Researcher: What is the target, and where does the binder sit?

Modeller: It is a bacterial L-rhamnose mutarotase, and a 71-residue minibinder lies across its helices and nearby loops. All structures and outcomes here are computed predictions, not laboratory measurements.

Researcher: The target sequence is MNRRFGQIIRLKPEGADAYIRYHSAVWKDVLDTIKQCHITNYSIYHKDNILFAYFEYAGNDFEGDMDKMAADPETQKWWAVVKPLMEPIETRNANEFWADMEEIFHLD

The starting binder is SLNEELSRIFFGYAKAKAEEMKKIDPETYNQMMPLINALEKAINDGDFDLGMEIVIEFNIRFVLKEENSGF

Folding the sequences together gives this model.
Amino acid sequence: MNRRFGQIIRLKPEGADAYIRYHSAVWKDVLDTIKQCHITNYSIYHKDNILFAYFEYAGNDFEGDMDKMAADPETQKWWAVVKPLMEPIETRNANEFWADMEEIFHLD
Amino acid sequence: SLNEELSRIFFGYAKAKAEEMKKIDPETYNQMMPLINALEKAINDGDFDLGMEIVIEFNIRFVLKEENSGF
Repeated sequence: MNRRFGQIIRLKPEGADAYIRYHSAVWKDVLDTIKQCHITNYSIYHKDNILFAYFEYAGNDFEGDMDKMAADPETQKWWAVVKPLMEPIETRNANEFWADMEEIFHLD
Repeated sequence: SLNEELSRIFFGYAKAKAEEMKKIDPETYNQMMPLINALEKAINDGDFDLGMEIVIEFNIRFVLKEENSGF
């Protein structure tokens, strides 16, 4: 059974258009790394400078796969562009960039 | 172009970050300024691909934090 993740963050107003346009052509190497790390059904939604992301994890070593993603140079370059356009929410847990959301309902 | 828009946005962010560091951490400020000057030159030259390469280097070195990440 895949693990499910819901995450939330804000966009800086001056960077929101650029962030959204940047996701129309995500770099192939970034997409390949996401897939190699067993992330699937990955969607990011936007409204009112709020981003909601959903994805599933289908692997067997989440921490190891996230370490592999973070070590990927093309992913680091991607993050160097997109992360500064975002603003973490104030109620995030420590060490979160995107804040994890509690799953309150699920139906298969 | 999207790279022109991003280069100009990040030039603004980089200048603000350096101004913050000038009083708090002058050594870091001195490390930031060569990249900021190179970014300004790239923008003035209309070389926005180079501009974004400089932005990426600046942000990796001075902006990104070790935090849980998403896309």

What touches what?

Modeller: The binder's first helix meets the target around Tyr22 and Val81, its third helix lies along target residues 77 to 83, and its tail loop reaches toward Tyr42. Mutated residues are always the binder's, and the partners they touch are the target's.

Researcher: Take G70S/F71V, in the tail. Gly70's backbone hydrogen-bonds to Trp79; Phe71 touches Ile34, Tyr42 and Met69. What is the verdict?

Modeller: Favourable; predicted binding goes up, making this the running best. Ser70 hydrogen-bonds to and rests against Trp98, while Val71 keeps Ile34 and Tyr42. The new hydroxyl may help, but neither mutation is isolated.

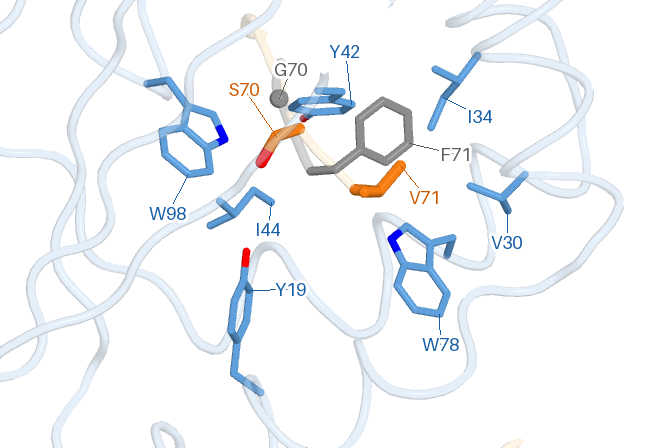
G70S/F71V near target Ile34, Tyr42 and Trp98, with old side chains gray, new ones orange and target residues blue. Only one of the repeated predictions is pictured each time, with dashes for its possible hydrogen bonds; the description keeps to bonds found in a majority of the models.

Researcher: Asn59, in the third helix, hydrogen-bonds to Ala80's backbone, and Ser69 to Lys83. What is the predicted effect of N59V/S69W?

Modeller: Strongly negative, with no reliable placement of the binder. Valine cannot make that side-chain hydrogen bond, and tryptophan may crowd the tail.

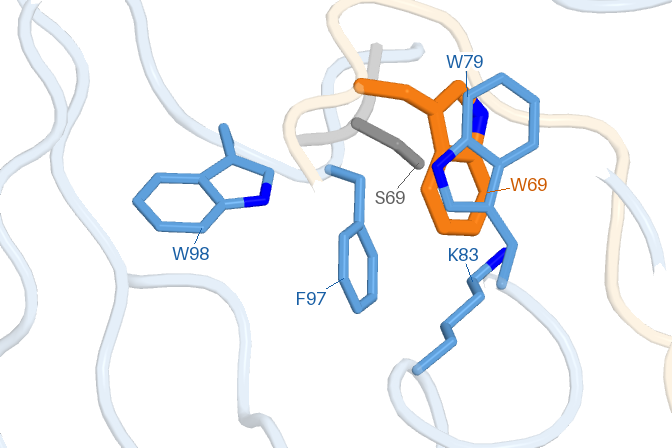
S69W near target Trp79, Lys83 and Trp98.

Researcher: In the first helix, Leu2 touches Ala18, Arg21 and Tyr22, and Glu5 pairs with Arg21. Ser70 holds Trp98. Does binding survive L2A/E5A/S70D intact?

Modeller: No, it is predicted to weaken sharply. The binder shifts: Ala2 loses Ala18, Ala5 and Asp70 find no lasting partner, and Val71 stops packing. Binder Asn3 gains a hydrogen bond to Tyr22, apparently poor compensation.

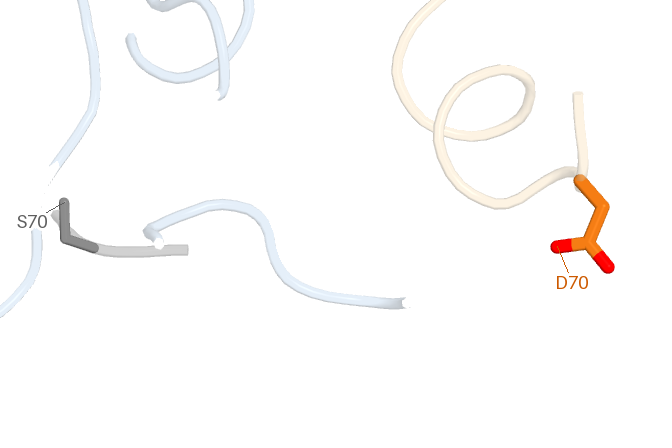
S70D, with no target residue close enough to draw.

Researcher: L2Y/E67K changes that leucine and the tail's Glu67, which touches Asn95 and bonds through its backbone to Lys83. Good news or bad?

Modeller: Very bad news for predicted binding. Tyr2 keeps only Tyr22, and Lys67 settles on nothing. The ring may fit poorly, or Lys83 may repel the new positive charge.

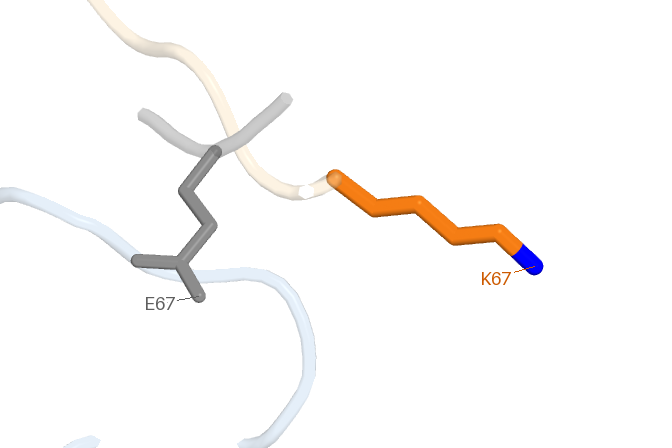
E67K, with no target residue within drawing range.

Researcher: Asn59 bonds to Ala80, and Val71 rests on Ile34 and Tyr42. Does N59W/V71Y leave binding better or worse than the running best?

Modeller: Far worse in the prediction, with no trustworthy pose. Phenylalanine fits at 71 in the starting design, so I suspect the tryptophan at 59, though tyrosine's hydroxyl could also matter.

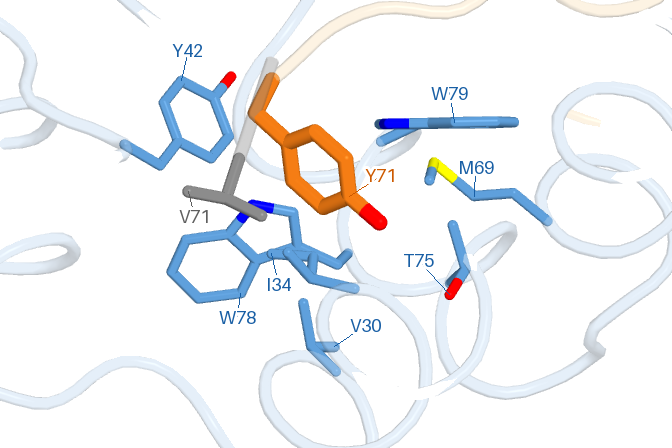
V71Y among target Ile34, Tyr42 and Trp79.

Researcher: Leu6 sits on Ala18 and Tyr22, Ile56 on Lys77 and Val81, and Glu67 by Lys83 and Asn95. Your verdict on L6F/I56M/E67R?

Modeller: Very unfavourable; predicted binding falls and the placement is uncertain. Reshaping two hydrophobic contacts could spoil the helices' fit, and arginine brings positive charge near Lys83.

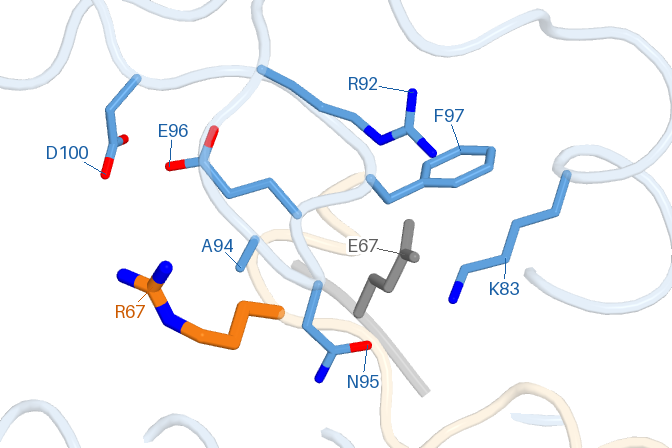
E67R near target Lys83, Arg92 and Asn95.

Researcher: I56Q/L64N alters the third helix, where Ile56 meets Lys77 and Val81, and Leu64 meets Trp79, Ala80 and Lys83. The effect?

Modeller: Strongly negative for predicted binding, with no dependable pose. Polar amides probably substitute badly for hydrocarbon against this largely nonpolar surface.

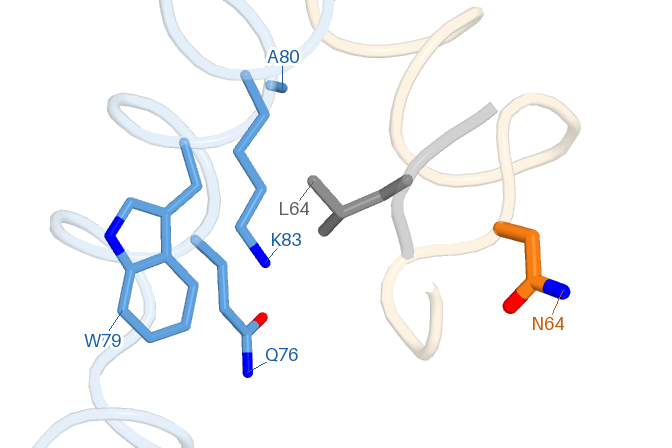
L64N beside target Trp79, Ala80 and Lys83.

Researcher: Glu5 has its salt bridge to Arg21, and Leu6 covers Ala18 and Tyr22. Does binding come through E5D/L6V intact?

Modeller: No, modelled binding weakens greatly. Asp5 keeps the bridge but lies near the like-charged Asp17, and Val6 loses Ala18. Binder Phe10 also loses Val81 and Leu85, and binder Ile60 loses Ala80. Shorter side chains seem to unsettle the wider packing.

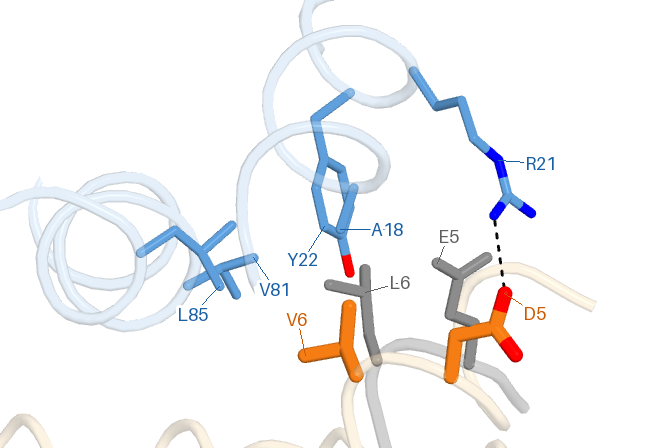
E5D/L6V near target Ala18, Arg21 and Tyr22.

Researcher: Asn68 only grazes Lys83 and Phe97, while Val71 holds Ile34 and Tyr42. What news of N68I/V71K?

Modeller: Bad news; predicted binding drops. Ile68 has no stable partner and Lys71 merely brushes Phe97, so the tail's end has apparently lost its anchor.

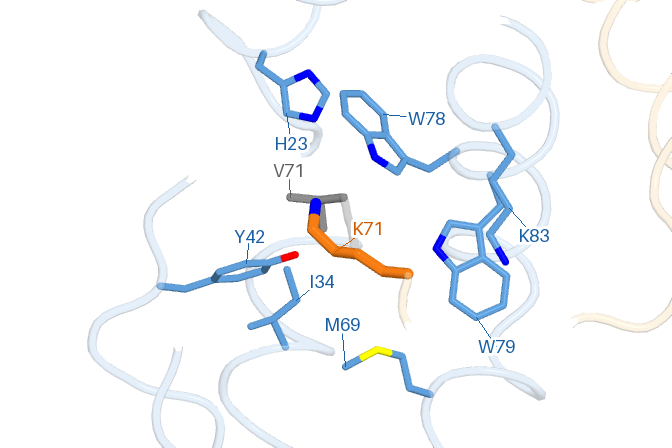
V71K with target Ile34, Tyr42 and Trp79.

Researcher: Tyr13, in the first helix, packs against and hydrogen-bonds to Glu14; Ser70 does likewise with Trp98. Is Y13V/S70H better or worse?

Modeller: Much worse, as modelled. Neither new residue keeps a steady contact, and Val71 loses Ile34. Valine lacks tyrosine's reach and hydroxyl, and histidine may be too large at 70.

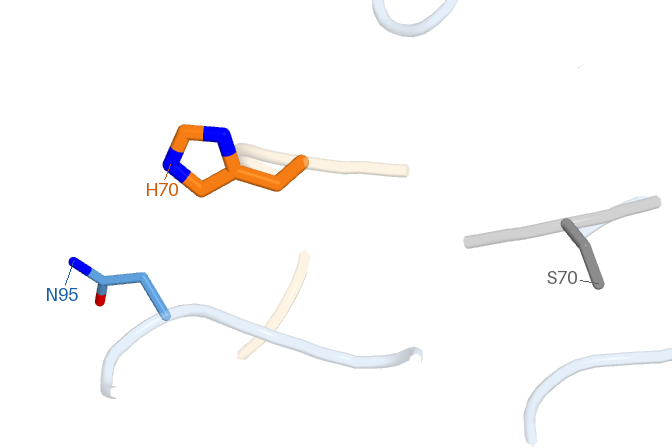
S70H near target Asn95.

Researcher: Ile9 skims Glu14, Gly15 and Leu85, Ile56 lies on Lys77 and Val81, and Asn68 skims Lys83 and Phe97. The verdict on I9K/I56F/N68A?

Modeller: Very unfavourable for predicted binding, and no pose is convincing. Ile56 is the only firm contact changed, so a poorly fitting ring there is plausible but unproven.

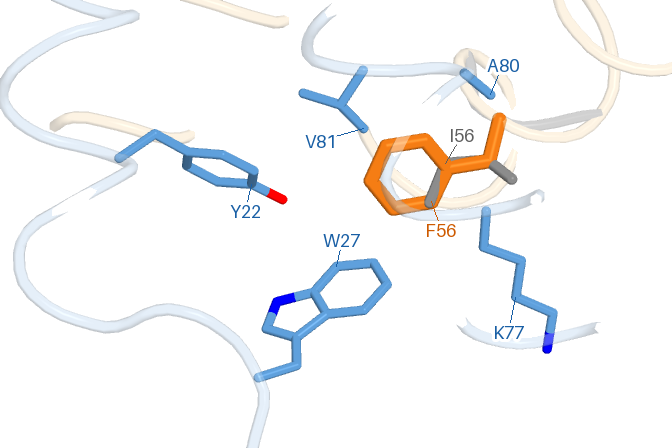
I56F near target Trp27, Lys77 and Val81.

Researcher: L6F/S70W replaces Leu6, on Ala18 and Tyr22, and Ser70, on Trp98. What is the effect?

Modeller: Strongly negative; the prediction cannot place the binder with confidence. Either aromatic side chain may need more room than its site offers.

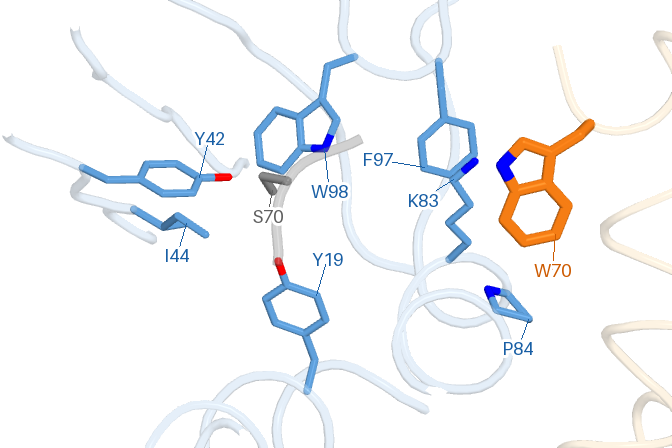
S70W among target Tyr42, Phe97 and Trp98.

Researcher: Glu67 contacts Lys83 and Asn95, Asn68 hardly reaches Lys83 and Phe97, and Ser70 bonds to Trp98. Does binding survive E67L/N68P/S70G?

Modeller: Yes, and it is predicted to improve, giving a new running best. Leu67 leans on Lys83, Pro68 nestles against Pro88, Asn95, Glu96 and Phe97, and the restored Gly70 bonds backbone to backbone with Asn95, although Val71 loses Ile34. Proline's rigidity and glycine's freedom may together shape the tail to this surface.

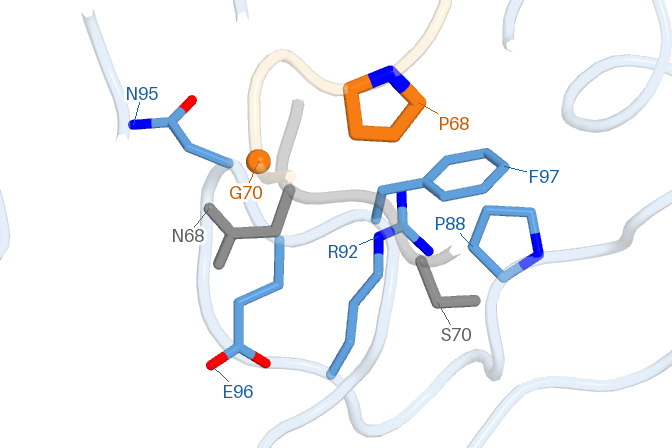
N68P/S70G near target Pro88, Asn95 and Phe97.

Researcher: Ile60, in the third helix, now rests on Lys77, and Ser69 just reaches Asn95. Is I60Q/S69Q good or bad news?

Modeller: Bad; expected binding declines. Both glutamines make only glancing contacts. The binder gains packing elsewhere, on Lys12 and Pro84, but this seemingly fails to offset the lost isoleucine contact.

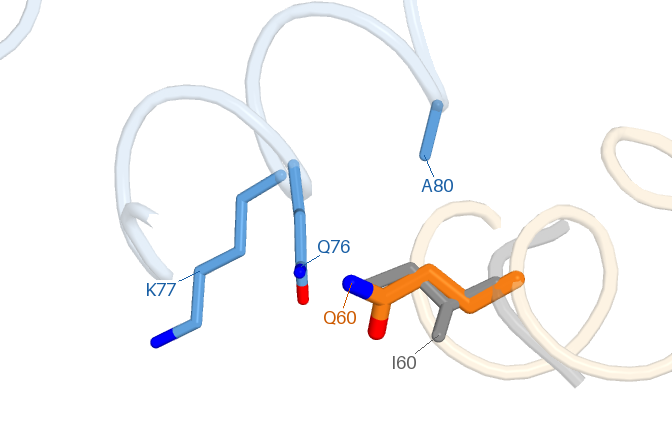
I60Q beside target Gln76, Lys77 and Ala80.

Researcher: Phe10, in the first helix, covers Val81, Pro84 and Leu85, and Val71 now touches Met66. Is F10H/V71R better or worse than the running best?

Modeller: Better in the prediction, so it is carried forward. His10 keeps that packing and adds a hydrogen bond to Val81's backbone. Arg71 hydrogen-bonds to Gln7 and Tyr42 while lying against Met69, Trp79 and Trp98. Its broad guanidinium group may suit this pocket better than lysine's amine, but the accompanying mutations differ, and His10 may contribute too.

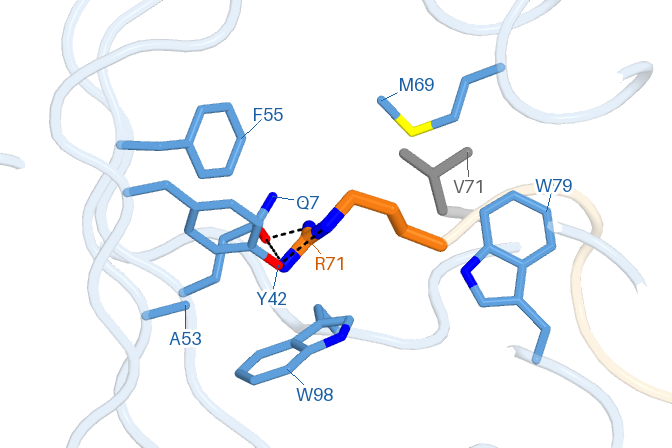
V71R among target Gln7, Tyr42, Trp79 and Trp98.

Researcher: Met52, in the third helix, touches Val81, and Leu67 touches Lys83 and Phe97. Your verdict on M52F/L67K?

Modeller: Very unfavourable; predicted binding falls steeply. Phe52 adds Trp27, but Lys67 scarcely meets its partners, while binder Leu2 loses Arg21 and binder Leu6 loses Ala18. The ring may displace the first helix, or Lys83 may again repel a positive charge.

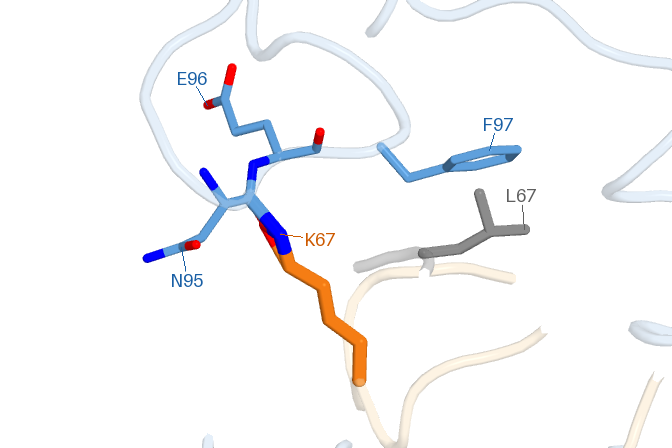
L67K near target Asn95, Glu96 and Phe97.

Researcher: Which design is best overall?

Modeller: The one carrying F10H/E67L/N68P/F71R relative to the start. It is predicted to bind far better, with a confidently modelled interface: SLNEELSRIHFGYAKAKAEEMKKIDPETYNQMMPLINALEKAINDGDFDLGMEIVIEFNIRFVLKELPSGR

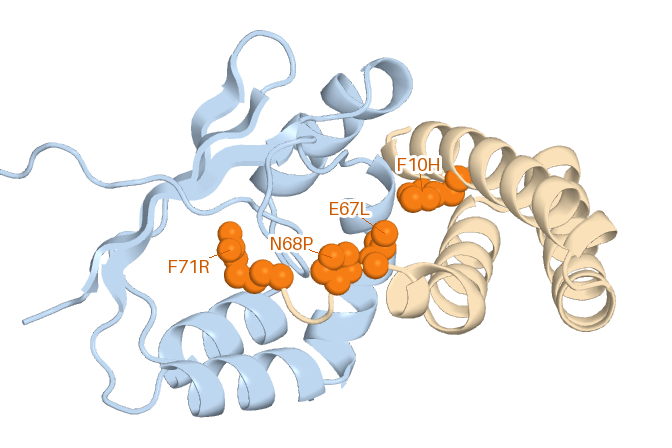
The final complex, with the target pale blue, the binder pale orange and side chains that differ from the start as orange spheres.

Researcher: What does this target want from a binder?

Modeller: The predictions favour aliphatic packing from both helices: binder Leu2 and Leu6 on target Ala18 and Tyr22, and binder Met52, Ile56, Ile60 and Leu64 along target residues 77 to 83. Hydrogen-bonding or charged groups accompany it, with binder Glu5 at Arg21, His10 at Val81's backbone, Tyr13 at Glu14 and Asn59 at Ala80's backbone. In the tail they favour leucine at 67, proline at 68, a small residue at 70, and arginine at 71 reaching target Gln7 and Tyr42.

They disfavour shortening the helices' aliphatic contacts or making them polar or aromatic, as well as positive charge at 67 and bulk at 70. Every trial combines mutations, so each single preference remains an inference.